Scientist: The starting design is a 67-residue minibinder: KEELRRLIRLIARLLENGKLTDDERQDLRQFYYMFEDFLEDDDDDDDDFLEAIIRKFRKLYDRIINR

Its target is an HTH merR-type domain-containing protein from an Elusimicrobia bacterium: MNELTIGQVAKKARVNVMTVRYYEKRGIIPVPSRLSSGYRQYPPETVTQINFIKHAQVLGFSLKEITELLSLRVRDDDTCVDIKKRAEKKIAEIEGKIKTLKNMKKVLSKLTYACETRTPTTRECPILKALEQ

A model of the two together, with the target as the first chain:
Amino acid sequence: MNELTIGQVAKKARVNVMTVRYYEKRGIIPVPSRLSSGYRQYPPETVTQINFIKHAQVLGFSLKEITELLSLRVRDDDTCVDIKKRAEKKIAEIEGKIKTLKNMKKVLSKLTYACETRTPTTRECPILKALEQ
Amino acid sequence: KEELRRLIRLIARLLENGKLTDDERQDLRQFYYMFEDFLEDDDDDDDDFLEAIIRKFRKLYDRIINR
Repeated sequence: MNELTIGQVAKKARVNVMTVRYYEKRGIIPVPSRLSSGYRQYPPETVTQINFIKHAQVLGFSLKEITELLSLRVRDDDTCVDIKKRAEKKIAEIEGKIKTLKNMKKVLSKLTYACETRTPTTRECPILKALEQ
Repeated sequence: KEELRRLIRLIARLLENGKLTDDERQDLRQFYYMFEDFLEDDDDDDDDFLEAIIRKFRKLYDRIINR
């Protein structure tokens, strides 16, 4: 497999070069070897690692959490239990966010219903009055 | 640190309300995540690197706004 420059990695993974440099600095991806010219050489697996990071971020994992996931991946078969535990923690966090959003929706729904049962002026708008408190 | 929070809020607004290409959306998400990470782990003397990231973000922002 031919090794990649930082620009090639960025293009293939559809990220900017600063993102690749940040992951290297953060230790999320391995420090690359260098050509005699001084340019960084990345193994092709680097693109796969960055795509892993991108997919995990979509699921709500922070870069800190993703670093921990990647460190667990280096271990042997017992890693799956630890990965599952971290996924379960993330699910609980997502469930908490869903509950919060549902409560926000309920409050706004009640306020809009109050406007529907009246014909308020701006001065008497229940939504505005509730936000003023 | 306060500037980073402002940049994060600005990115969130663009992602929610902006008319973005797929590439622009992905770049904005990456800036968002990097700025969040700086807020959590900013114990280092990373000011030059952070400034370079902010400069890159501002160029993207200007392209989006001036379109």

How does the binder sit?

Colleague: Its second and third helices face the target. Binder Met34, Asp37, Phe38 and Phe49 surround target Tyr22, while binder Ile53 and Lys56 cover target Met18. Binder Gln30 hydrogen-bonds to target Tyr23 and Gln57, and an acidic loop pairs with target Lys25 and Arg26. All structures here are models, and the binding effects estimated from them await experimental testing.

Scientist: What do the binder substitutions D22I and K56I do in the first trial?

Colleague: Predicted binding is about the same, so the starting design remains the template, our running best. Ile22 loses a faint contact with target Arg14. Ile56 rests against target Met18 as lysine did, suggesting that this contact needs no charge.

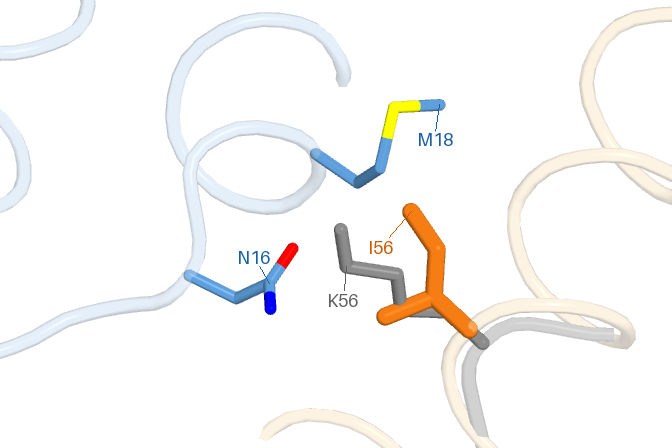
K56I beside target Asn16 and Met18, with the old side chain gray, the new one orange and target residues blue. Dashes in these pictures mark polar contacts in a single prediction; the text follows the consensus of the predictions, so the two can differ.

Scientist: What about Q26K with D27N?

Colleague: That is a poorer predicted binder. In the template, Gln26 lies against target Lys54 and Asp27 grazes target Asn16; the variant has no reliable placement. Added positive charge near target Arg14 and Lys54 may be unwelcome.

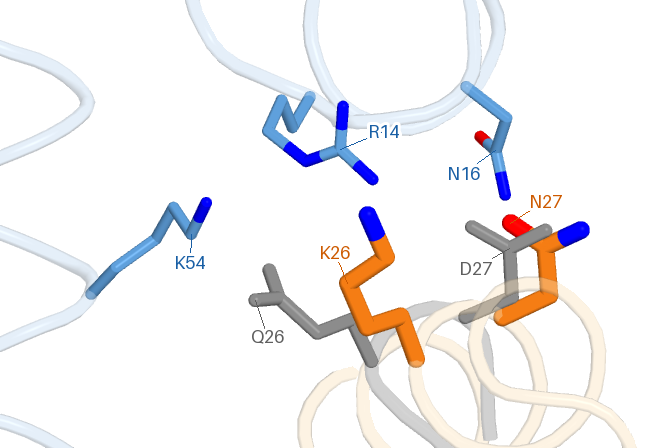
Q26K and D27N near target Arg14, Asn16 and Lys54.

Scientist: And D22E with Y33F?

Colleague: The calculation has no clear preference, and the template stays. Glu22 still skims target Arg14. Lacking a hydroxyl, Phe33 loses the hydrogen bond to target Gln57's backbone, but adds packing against target Ser62 and Leu63, perhaps an even trade.

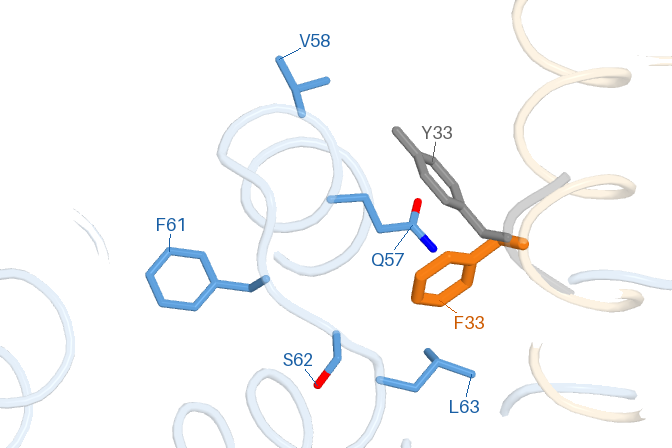
Y33F near target Gln57, Ser62 and Leu63.

Scientist: How do M34E, E40I and I53M fare?

Colleague: They are disfavored by the calculation, with no dependable bound arrangement. Binder Met34 had leaned on target Tyr22, so burying a carboxylate there could be costly. The other substitutions, beside target Lys64 and Met18, may also contribute.

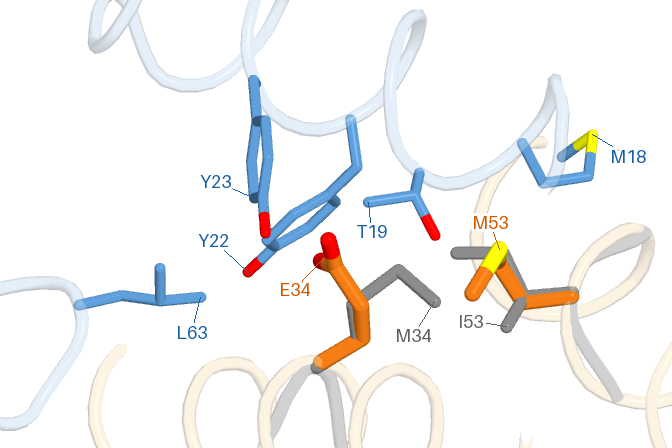
M34E and I53M laid onto the template's pose, near target Met18 and Tyr22.

Scientist: What happens with F38L and F49M?

Colleague: They give a better predicted binder, which becomes the template. Leu38 keeps contact with target Tyr22, while Met49 retains only target Lys25 from phenylalanine's broad footprint. Binder Met34 now reaches target Met18, and binder Ile53 reaches target Tyr22. Slimmer side chains may let their neighbors settle, although binder Asp23 loses its salt bridge to target Arg14.

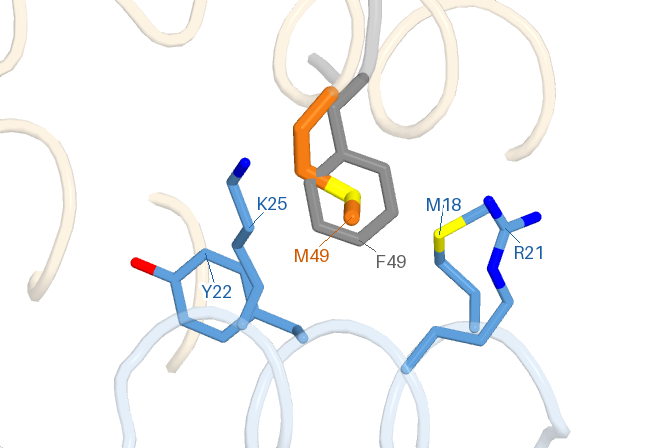
F49M near target Met18, Arg21, Tyr22 and Lys25.

Scientist: And F31I, Y33R and D37G?

Colleague: This is a much poorer predicted binder, and its placement is uncertain. Glycine cannot supply Asp37's hydrogen bond to target Tyr22 or its salt bridge to target Arg26, and may loosen the helix. Its effect cannot be separated from those of replacing the aromatic residues.

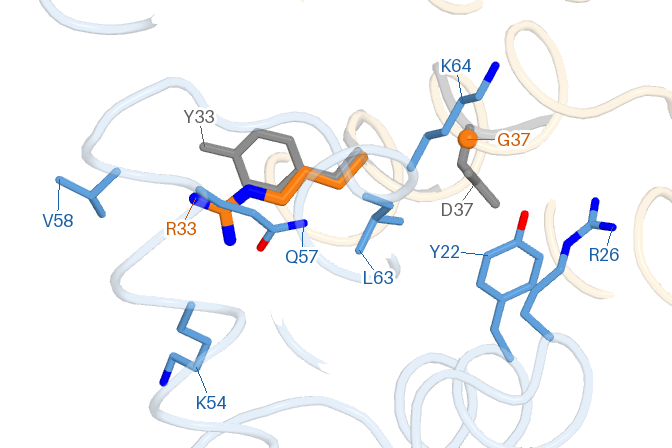
D37G and Y33R laid onto the template's pose, near target Tyr22, Arg26 and Gln57.

Scientist: What comes of Q26N and F31Y?

Colleague: The calculation favors them, and both carry forward. The shorter Asn26 keeps the hydrogen bond to target Arg14's backbone without glutamine's packing. Tyr31 only brushes target Asn16 and Met18. A new hydrogen bond from binder Asp27 to target Asn16 suggests an indirect benefit.

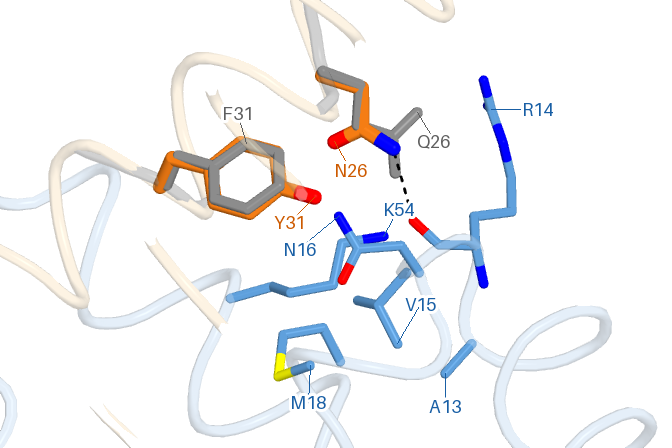
Q26N and F31Y near target Arg14, Asn16 and Met18.

Scientist: How about I11V and E40D?

Colleague: Predicted binding hardly moves, so neither is kept. Binder position 11 has no lasting target contact with either side chain, and shortening Glu40 removes only a marginal touch on target Ser62.

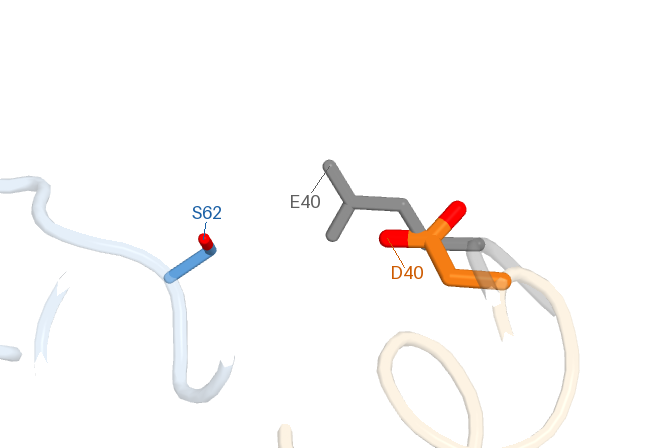
E40D beside target Ser62.

Scientist: What do D37H, L38M and I53V do?

Colleague: They make a better predicted binder and the new template. His37 gives up the salt bridge to target Arg26, but keeps the hydrogen bond to target Tyr22 and extends its packing to target Lys64. A polar ring may suit this mixed surface. Met38 stays against target Tyr22, while the smaller Val53 holds only target Met18.

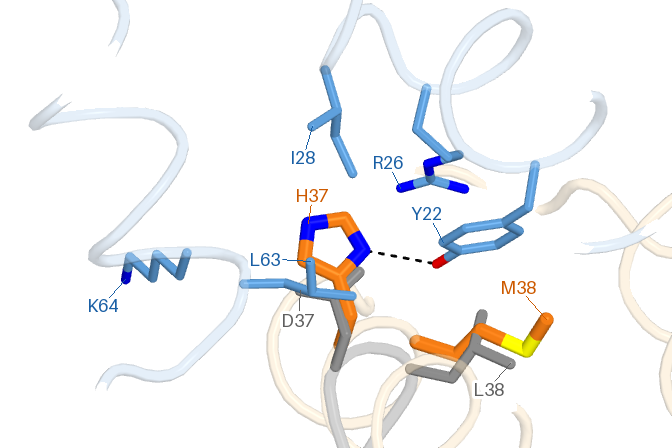
D37H and L38M near target Tyr22, Arg26, Leu63 and Lys64.

Scientist: And M38L with V53W?

Colleague: The pair is strongly disfavored by the calculation. Both positions keep their partners, target Tyr22 and Met18 respectively, but binder Met34 comes away from target Met18 and Thr19. Since Leu38 served in earlier templates, tryptophan's bulk is the likelier cause.

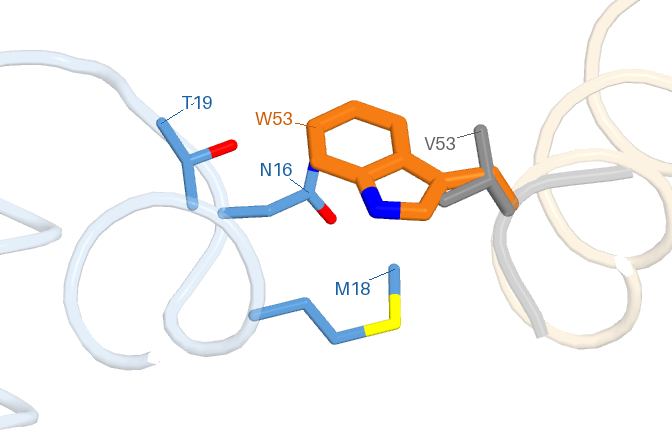
V53W near target Asn16, Met18 and Thr19, with the old binder laid onto the new pose.

Scientist: What about the trial with H37D, E40D and M49W?

Colleague: It yields a much poorer predicted binder. Asp37 regains the salt bridge to target Arg26, and Trp49 spreads onto target Met18 and Arg21. However, neither aspartate reaches target Lys64, which His37 and Glu40 both touched. That loss, or the large ring, may outweigh the gains.

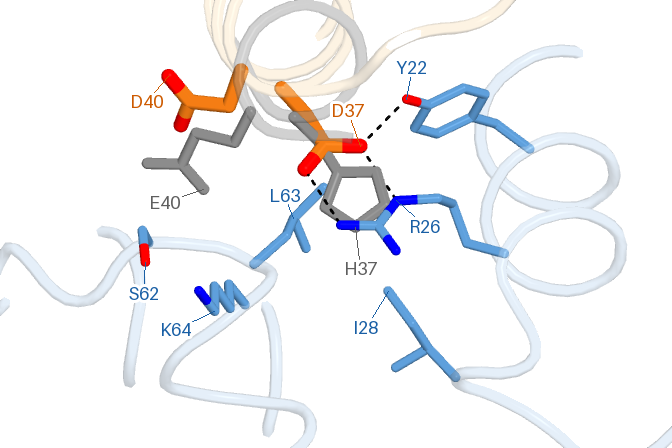
H37D and E40D near target Tyr22, Arg26 and Lys64.

Scientist: How do D41Q and M49Y turn out?

Colleague: The calculation heavily disfavors them, even though Tyr49 adds hydrogen bonds to the target backbone at Met18 and Tyr22. Neutral Gln41 merely rests against target Arg26, and binder Asp43 takes over the salt bridge. Binder Asp27 loses its hydrogen bond to target Asn16 and binder Met34 leaves target Met18, so the ring may displace other contacts.

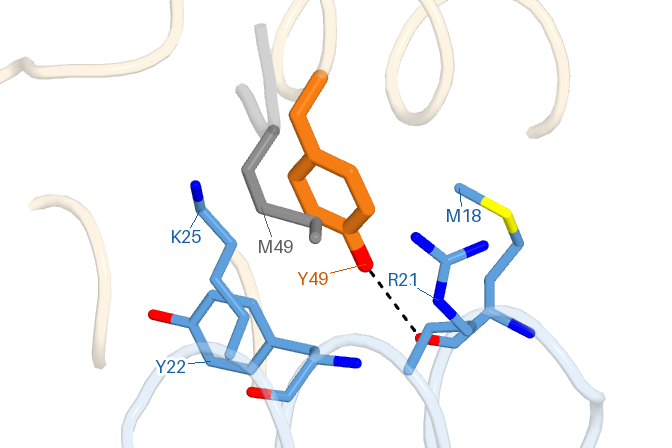
M49Y near target Met18, Tyr22 and Lys25.

Scientist: And Y31Q with E40Q?

Colleague: A far poorer predicted binder results, without a trustworthy pose. Binder Glu40 lay against target Lys64, so its charge may matter, while Tyr31 made only glancing contacts. These modest interactions don't explain so large a drop.

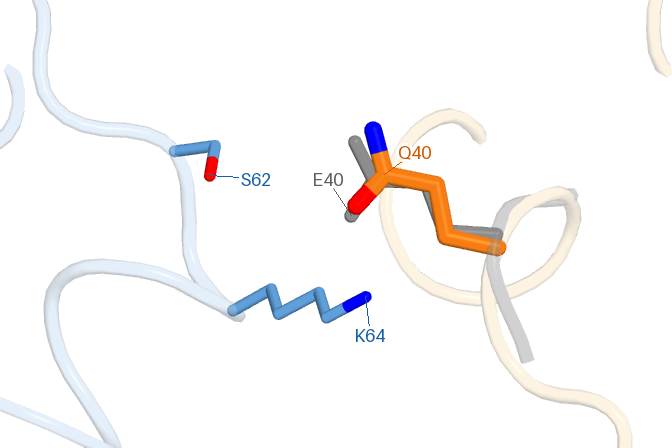
E40Q laid onto the template's pose, near target Ser62 and Lys64.

Scientist: What happens with M38E, L50E and V53L?

Colleague: They are favored by the calculation and enter the template. Glu38 preserves methionine's packing against target Tyr22, adding a hydrogen bond to it and a salt bridge to target Arg26. Glutamate's carbon stem and charged tip seem to suit both partners. Glu50 only grazes that arginine, while the longer Leu53 spans target Met18 and Tyr22. Binder Gln30 also regains its hydrogen bond to target Tyr23. No substitution can be credited alone.

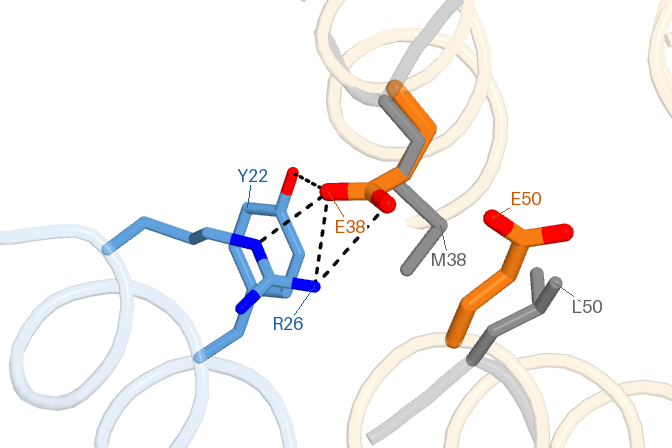
M38E and L50E near target Tyr22 and Arg26.

Scientist: How about Q30M and E38I?

Colleague: That variant is a much poorer predicted binder. Met30 touches target Val15 but cannot reproduce glutamine's hydrogen bonds to target Tyr23 and Gln57. Ile38 still meets target Tyr22, without glutamate's hydrogen bond or salt bridge. Nonpolar contact apparently fails to replace these polar links.

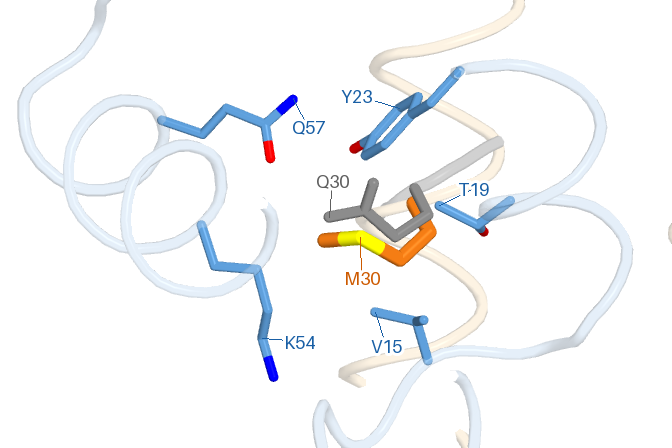
Q30M near target Val15, Tyr23 and Gln57.

Scientist: And D27S, H37D and E38L?

Colleague: The calculation strongly disfavors the set. Ser27 lets go of target Asn16, Asp37 no longer reaches target Lys64, and Leu38 keeps only its packing against target Tyr22. Binder Gln30 loses its hydrogen bonds too. Asp37's salt bridge to target Arg26 seems insufficient compensation.

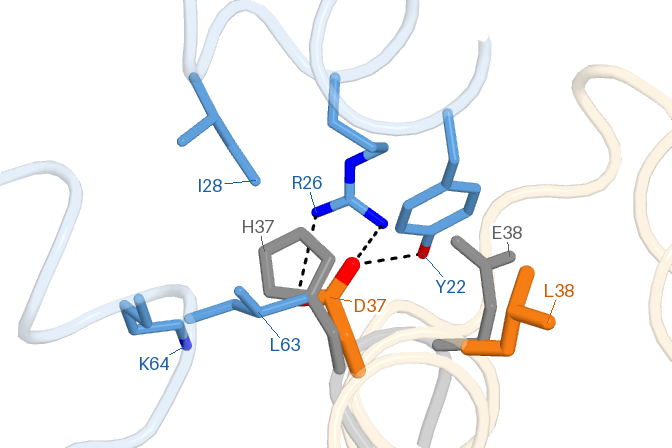
H37D and E38L near target Tyr22, Arg26 and Lys64.

Scientist: What do M34F, H37I and K56A give?

Colleague: They give a far poorer predicted binder. Phe34 adds contact with target Tyr23, and Ala56 still touches target Met18. But Ile37 retains only target Leu63, and binder positions 34 and 37 both lose their hydrogen bonds to target Tyr22, a plausible source of the decline.

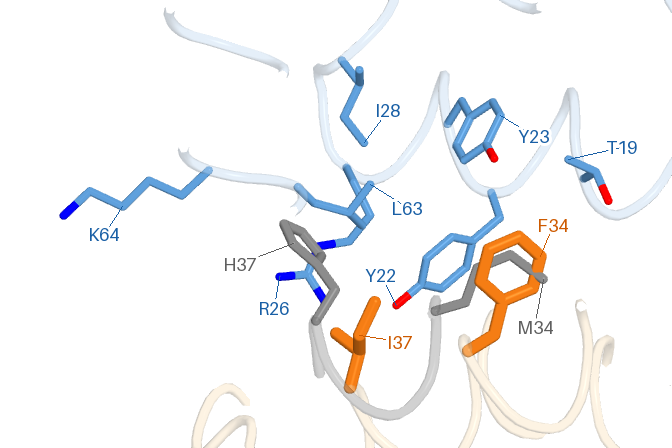
H37I and M34F near target Tyr22, Tyr23 and Leu63.

Scientist: And E50N, A52S and L53S?

Colleague: These are sharply disfavored by the calculation. Binder positions 50 and 52 had little contact to lose, but Ser53 scarcely reaches target Met18, where leucine covered both it and Tyr22. Removing that hydrophobic support may shift the binder, whose Gln30 trades its hydrogen bonds to target Tyr23 and Gln57 for the backbone of target Asn16.

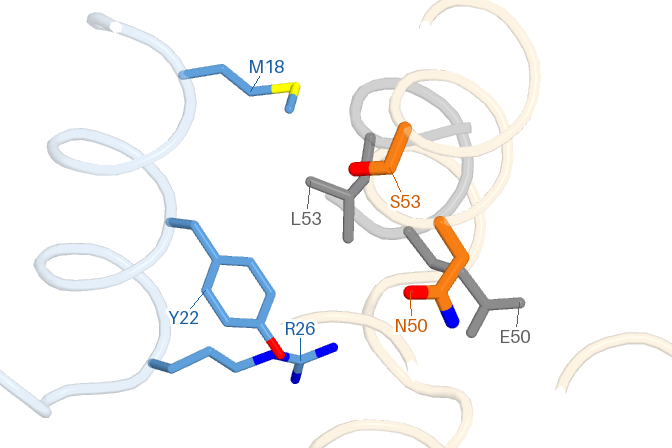
L53S and E50N near target Met18, Tyr22 and Arg26.

Scientist: Which design is best overall?

Colleague: The template carrying Q26N, F31Y, D37H, F38E, F49M, L50E and I53L relative to the start. It is a far better predicted binder than the starting design, with a confidently modeled interface.

Its sequence is: KEELRRLIRLIARLLENGKLTDDERNDLRQYYYMFEHELEDDDDDDDDMEEALIRKFRKLYDRIINR

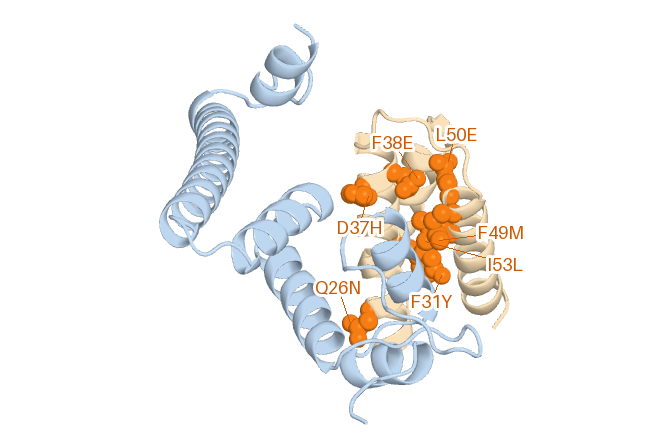
The final complex, with the target pale blue, the binder pale orange and side chains that differ from the start as orange spheres.

Scientist: So what does this target want from a binder?

Colleague: The predictions favor surrounding target Tyr22 and Arg26 with side chains that combine packing and polar bonding, here binder His37 and Glu38, supported by the loop's acidic Asp47. They also favor medium-sized hydrophobic residues, binder Met34, Met49 and Leu53, along the target helix bearing Met18 and Tyr22. Binder Gln30 supplies an amide for target Tyr23 and Gln57, while position 33 accepts either tyrosine or phenylalanine.

Because the substitutions come in groups, these preferences are inferences. The predictions argue against large rings at binder positions 49 and 53, serine at 53, glutamate at 34, added positive charge around 26 and 27, and stripping the polar groups from 30, 37 and 38. They tend to favor new contacts that leave the surrounding packing and hydrogen bonds largely intact.